# Designing a minibinder for a Nocardia TetR regulator

The target is a TetR family transcriptional regulator from Nocardia.

Target sequence: MSALWPAIKATPERQVRTLEATIAALRRRWDGRADCVADPAVSALFRDLDTEVAAYLQLCAERSQTQWIEPVEAIAAYVVAVMQGTILRWLADCDDETTLVVFDDLVSTLTTKAVDL

Starting binder: SDELMEKLRGMSDDELPEFVEEQAEEFEEAIESGEVDDAEVYMKMMTVLFLAIAVAFILKPKDKKTGKKGGYRRFFSRMFYA

Predicted starting complex, target first:
Amino acid sequence: MSALWPAIKATPERQVRTLEATIAALRRRWDGRADCVADPAVSALFRDLDTEVAAYLQLCAERSQTQWIEPVEAIAAYVVAVMQGTILRWLADCDDETTLVVFDDLVSTLTTKAVDL
Amino acid sequence: SDELMEKLRGMSDDELPEFVEEQAEEFEEAIESGEVDDAEVYMKMMTVLFLAIAVAFILKPKDKKTGKKGGYRRFFSRMFYA
Repeated sequence: MSALWPAIKATPERQVRTLEATIAALRRRWDGRADCVADPAVSALFRDLDTEVAAYLQLCAERSQTQWIEPVEAIAAYVVAVMQGTILRWLADCDDETTLVVFDDLVSTLTTKAVDL
Repeated sequence: SDELMEKLRGMSDDELPEFVEEQAEEFEEAIESGEVDDAEVYMKMMTVLFLAIAVAFILKPKDKKTGKKGGYRRFFSRMFYA
């Protein structure tokens, strides 16, 4: 029987390889460039998860009979940043307790961003 | 994906914890199959992780409102400790 977190912890080297590939792509994007000009194709690749999370956030609001007090796209970007950043930290320190606290705090924070209809 | 969204729309709150467990099992099976590359594993991991966050959000206000102990905490414990 599978709990989610033990399953995630089973693939640390695969996760690191994905992060290395991501950094390499970012390095290529910025290599030799001094300006901050968005590449639409590169930007779209990083926003696919934001879009999926935003869709789930709208479903959450519908099911809970609430509405978000901020643009759902901004909440999605926040959630994705927390999830990716928290995984990165765990890969560095293997601190399960901090990881769980952060995810619990994320749920609590989302609750503060929703108001009853 | 649209398929997961439609399934979620049709589920009662009582069915949500089991659904997340099923998605965690599917994630494990995908890893064990050897047919999924590293980037795809990372994306599947993030999807199932957010699904758990979403279900926790849905359950948390009801745990407080109904006075039922352990709904949210039991779900969170099952996902992270087995």

All structures and binding effects here are computed predictions, not experimental measurements.

## Ile31Leu/Met46Trp/Met79Val

Q: Binder Ile31 touches target Thr11, Met46 meets target Leu49, Met83, Gln84 and Ile87, and Met79 makes backbone hydrogen bonds with target Leu4 and Trp5. What does reshaping them do?

A: Predicted affinity is similar, so the start remains the running best. Trp46 keeps the same partners, suggesting room for bulk.

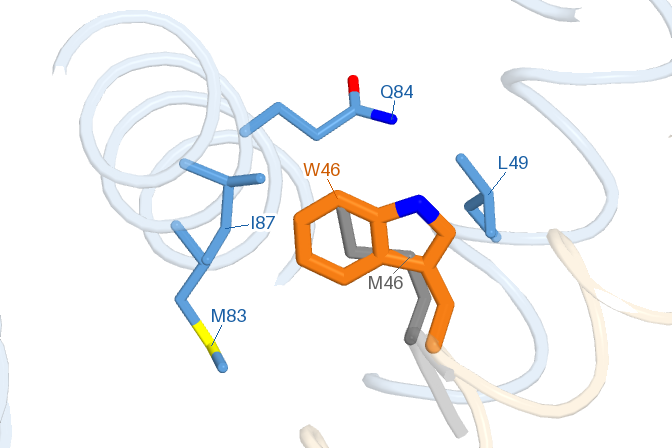
Met46Trp beside target Leu49, Met83, Gln84 and Ile87, with the old side chain gray, the new orange and the target blue. In every panel, a dashed line is a polar contact in that particular model; the text goes by what most predictions agree on, which may be fewer bonds.

## Glu25Gly/Thr47Ala/Lys65Gln

Q: Binder Glu25 and Thr47 touch target Ser2 and Glu52 respectively, while Lys65 has no stable partner. Does shortening them matter?

A: The calculation is indifferent. Both contacts fade, so they probably contribute little.

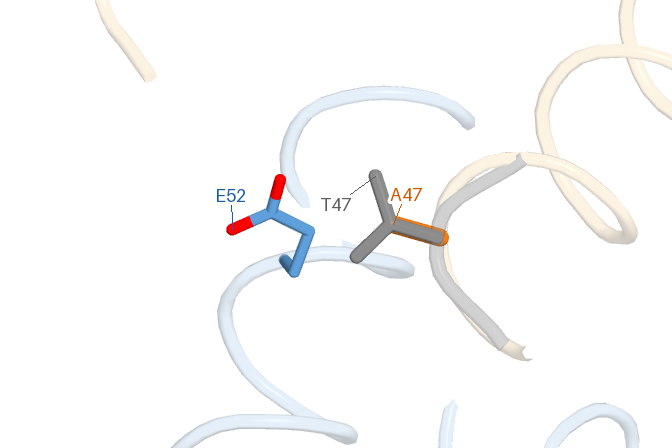
Thr47Ala beside target Glu52.

## Met5Leu/Phe27Leu/Ile31Val

Q: Met5, in the binder's first helix, lies against target Ala55, Tyr56 and Leu59. In the second, Phe27 and Ile31 cover target Ala7, Ile8 and Thr11. How do shorter hydrophobic residues fare?

A: They score about the same. Leu5 retains its partners, while Leu27 loses target Ile8.

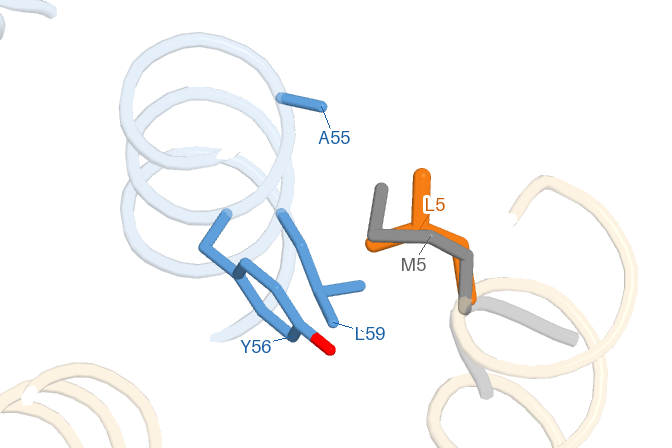
Met5Leu beside target Ala55, Tyr56 and Leu59.

## Ile31Val/Phe76Tyr/Phe80Tyr

Q: Phe76 and Phe80, in the binder's fourth helix, cover target Trp5, Leu100, Phe103 and Asp104. What if both gain hydroxyls, alongside Ile31Val?

A: Predicted binding holds steady. Tyr76 hydrogen-bonds to the backbone of target Leu100, but both rings leave target Phe103, possibly an even trade.

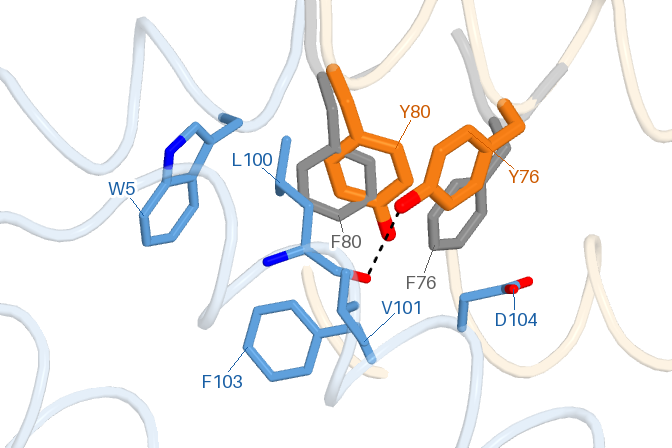
Phe76Tyr/Phe80Tyr near target Trp5, Leu100, Phe103 and Asp104.

## Glu28Leu/Val41His/Phe50Ile

Q: Binder Glu28 hydrogen-bonds to target Ser2. In the long third helix, Val41 touches target Arg14, and Phe50 nestles among target Val53, Tyr56, Leu57, Val79 and Met83. What follows from replacing all three?

A: The mutant ties by the score. Leu28 loses the hydrogen bond and Ile50 reaches less of the pocket, perhaps offset by His41 bonding to target Thr11.

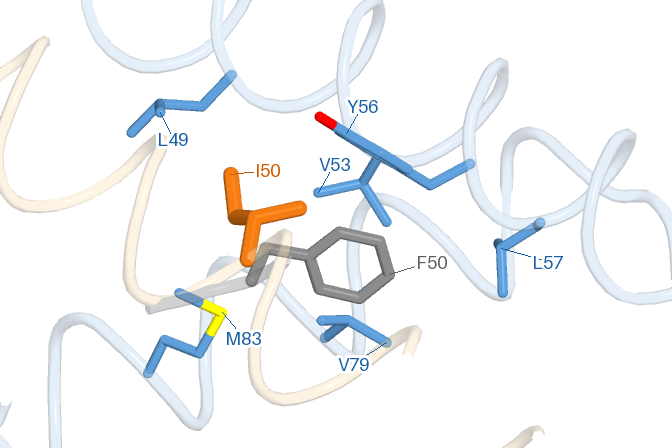
Phe50Ile near target Val53, Tyr56, Leu57, Val79 and Met83.

## Leu8Met/Met43Glu/Arg78Tyr

Q: Binder Leu8 rests on target Tyr56 and Leu59, Met43 meets target Leu49, and Arg78 grazes target Ala3. How does this mutant compare?

A: It is an equivalent predicted binder. Met8 preserves leucine's contacts and Glu43 has no lasting partner, suggesting Met43 is dispensable.

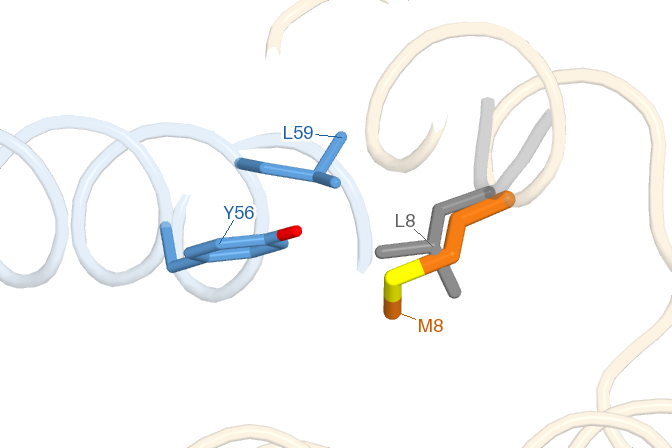
Leu8Met beside target Tyr56 and Leu59.

## Leu8Met/Met11Ile/Phe50Tyr

Q: Binder Leu8 and loop residue Met11 hydrogen-bond through their backbones to target Arg63. What if both change while the pocket residue Phe50 gains a hydroxyl?

A: Little difference is expected. The backbone bonds survive, and Tyr50 hydrogen-bonds to target Glu52 while leaving target Leu57 and Val79.

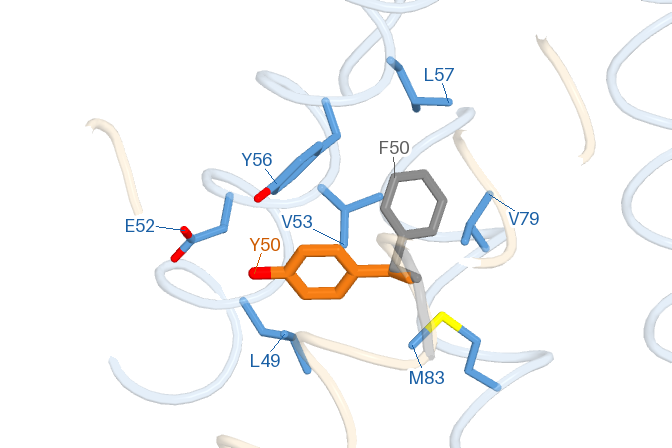
Phe50Tyr near target Glu52, Val53, Tyr56 and Met83.

## Asp38Phe/Leu51Ile/Tyr81Ile

Q: Binder Asp38 forms salt bridges with target Arg14 and Arg17, Leu51 brushes target Tyr56, and Tyr81 touches target Leu100. Do nonpolar replacements suit these sites?

A: They are expected to hurt, and the start is kept. Phe38 meets target Thr18 and Ala21 but cannot balance the arginines' charge, the likeliest cost, since both isoleucines keep their partners.

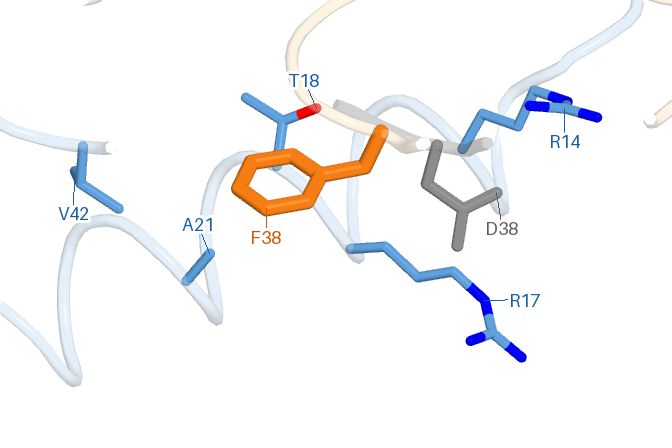
Asp38Phe near target Arg14, Arg17, Thr18 and Ala21.

## Ala24Thr/Phe50Leu/Tyr81Arg

Q: Binder Ala24 touches target Leu4, Phe50 occupies the hydrophobic pocket, and Tyr81 lies against target Leu100. What do these changes bring?

A: Predicted affinity is higher, and this mutant becomes the running best. Thr24 meets target Ser2, Leu50 contacts target Glu52, Val53, Tyr56 and Met83, and Arg81 skims the target's N-terminus. Leucine may fit more comfortably, but no single change can be credited.

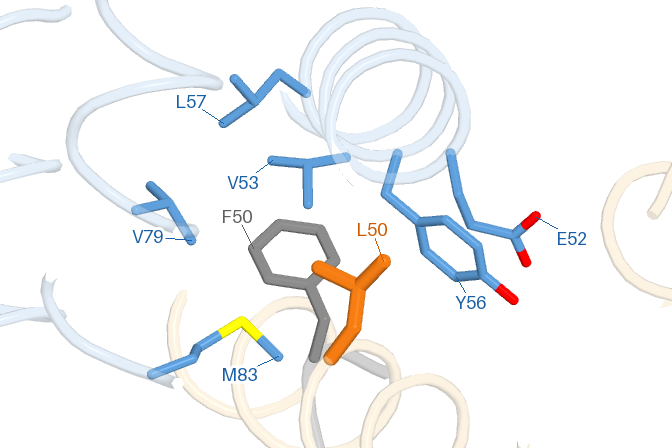
Phe50Leu near target Glu52, Val53, Tyr56 and Met83.

## Met5Gly/Tyr72Phe/Met79His

Q: Binder Met5 covers target Tyr56 and Leu59, Tyr72 hydrogen-bonds to target Asp104, and Met79 pairs with the backbone of target Leu4 and Trp5. What happens when they are replaced?

A: The calculation disfavors this mutant. Phe72 stays engaged, but Gly5 makes only faint contact, and His79 meets target Ala3 without the backbone pairing. Either loss could be responsible, and glycine may also loosen its helix.

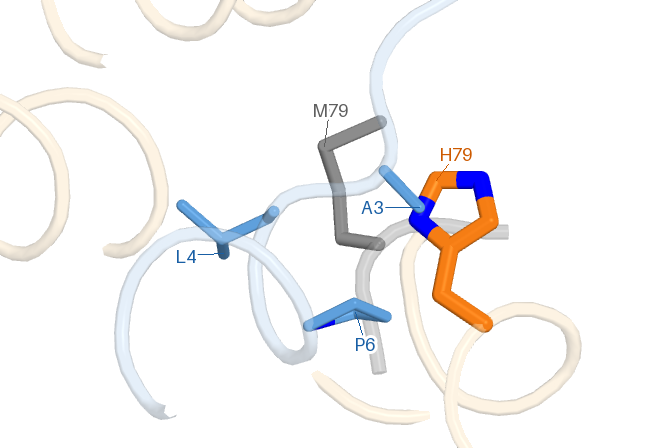
Met79His near target Ala3, Leu4 and Pro6, with the old binder overlaid on the new pose.

## Ser1Phe/Ile31Val/Leu50Ile

Q: Binder Ser1 makes a backbone hydrogen bond to target Glu52, Ile31 touches target Thr11, and Leu50 sits in the pocket. How do a terminal ring, valine and isoleucine compare?

A: They give a poorer predicted binder. Phe1 lies against target Glu52, Ala55 and Tyr56 without that bond, and Ile50 loses target Glu52. Val31 appears in earlier neutral mutants, so suspicion falls on the other two changes.

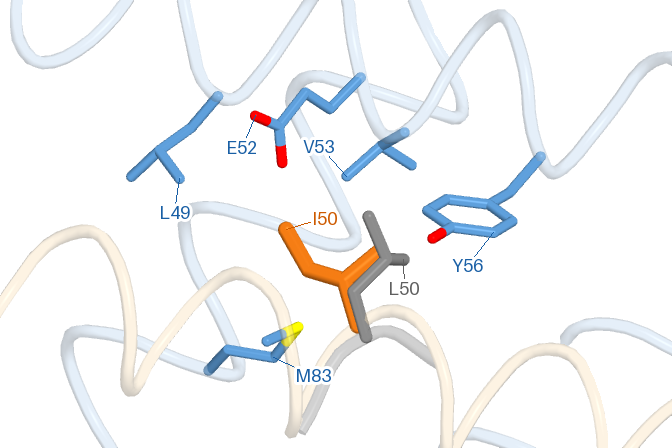
Leu50Ile near target Glu52, Val53, Tyr56 and Met83.

## Phe27Trp/Asp37Glu/Phe57Lys

Q: Binder Phe27 touches target Ala7, Asp37 grazes target Arg14, and Phe57 sits among target Cys60, Trp68, Leu110 and Thr111. What do a larger ring, a longer acid and a lysine do?

A: Predicted affinity is far lower. Lys57 leaves the pocket for target Ser64, and Trp27 loses target Ala7. Emptying a largely nonpolar pocket, where charge is costly to bury, is probably the main penalty.

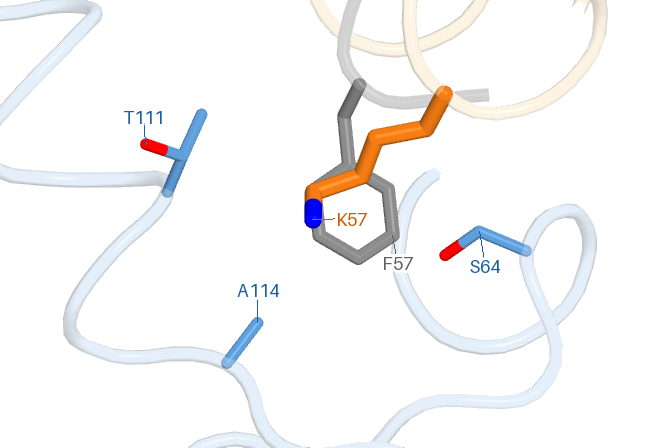
Phe57Lys near target Ser64, Thr111 and Ala114, with the old binder overlaid on the new pose.

## Met11Phe/Ala52Tyr/Ala54Leu

Q: Binder Met11 bonds through its backbone to target Arg63, Ala52 brushes target Leu4, and Ala54 touches target Tyr56. Does extra bulk matter?

A: The mutant is level by the score. Leu54 also reaches target Cys60, but neither ring finds a new partner.

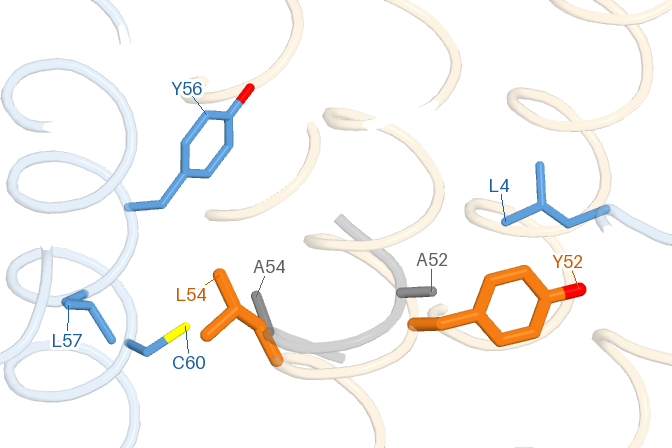
Ala52Tyr/Ala54Leu near target Leu4, Tyr56 and Cys60.

## Gly10Thr/Thr47Lys/Pro61Glu

Q: Binder Gly10 and Pro61 lack stable partners, and Thr47 now only grazes target Glu52. What comes of changing these helical positions?

A: The calculation favors this mutant, which becomes the running best. Lys47 forms a salt bridge with target Glu52, Thr10 stays unengaged, and Glu61 meets target Ser64 and Thr111, though near the like-charged target Asp116. The bridge may help, as may steadier helices without glycine and proline.

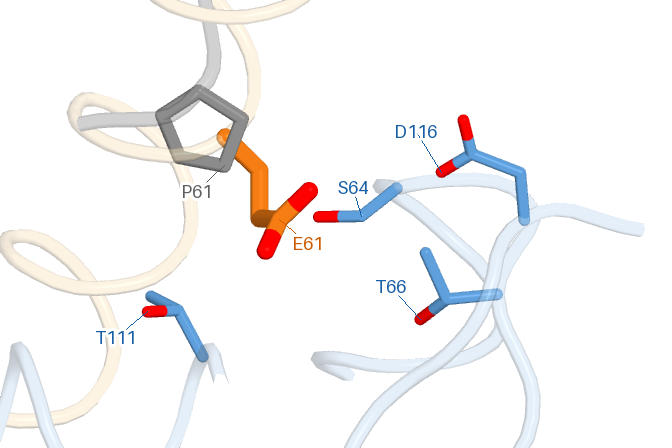
Pro61Glu near target Ser64, Thr111 and Asp116.

## Glu25Leu/Phe27Tyr/Val41Ile

Q: Binder Glu25 skims target Ser2, Phe27 touches target Ala7, and Val41 meets target Thr11 and Arg14. Is this region sensitive to these changes?

A: Predicted binding is essentially unchanged. None of the replacements gains a partner, and Ile41 loses target Thr11.

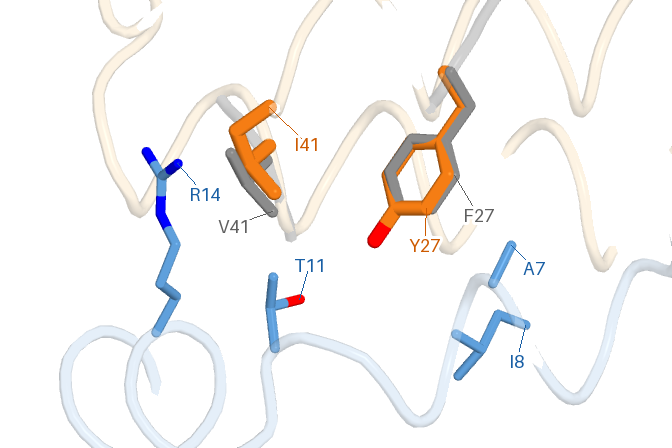
Phe27Tyr/Val41Ile near target Ala7, Ile8, Thr11 and Arg14.

## Val36Ile/Met46Phe/Leu51Lys

Q: Binder Val36 makes a backbone hydrogen bond to target Arg14, Met46 touches target Leu49, Met83 and Gln84, and Leu51 meets target Tyr56. How do larger residues fare?

A: The calculation shows no clear preference. Phe46 adds target Val53 and Val80 while the others keep their partners, so extra contact need not raise predicted affinity.

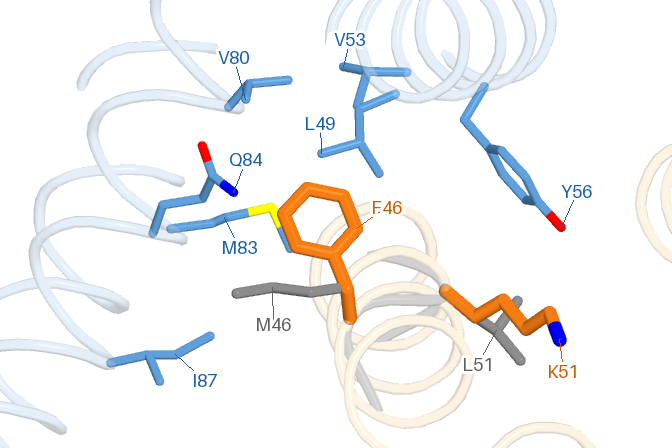
Met46Phe/Leu51Lys near target Leu49, Val53, Tyr56, Val80 and Met83.

## What the target wants

The best predicted binder carries Ala24Thr/Phe50Leu/Tyr81Arg and Gly10Thr/Thr47Lys/Pro61Glu.

Final sequence: SDELMEKLRTMSDDELPEFVEEQTEEFEEAIESGEVDDAEVYMKMMKVLLLAIAVAFILKEKDKKTGKKGGYRRFFSRMFRA

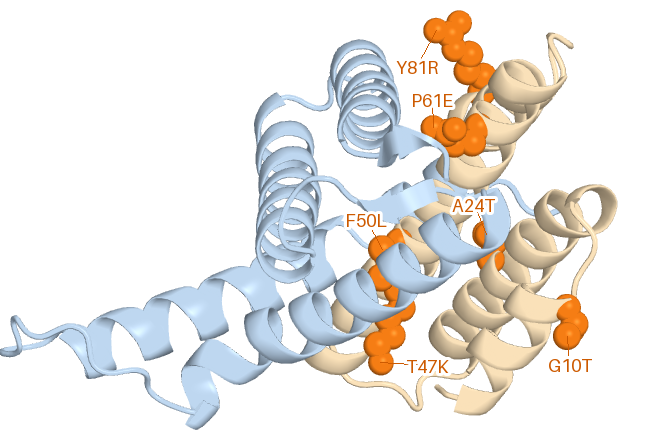
The final complex, with the target pale blue, the binder pale orange and changed side chains as orange spheres.

The predictions favor a hydrophobic face on the binder's third helix, with Phe57 beside target Trp68 and Leu110, and Leu50 beside target Val53, Tyr56 and Met83. Position 46 accepts methionine or aromatic rings. Complementary charges accompany this face: binder Asp38 for target Arg14 and Arg17, and binder Lys47 for target Glu52. In the final model, binder Arg81 also pairs with target Glu97.

On the flanking helices, the predictions favor methionine or leucine at binder position 5, and methionine or valine at 79, paired with the target's N-terminal backbone. They disfavor mutants carrying Lys57 above all, and also those with Phe38, Gly5 plus His79, or Phe1 plus Ile50. Because the changes come in groups, each single-position preference remains an inference.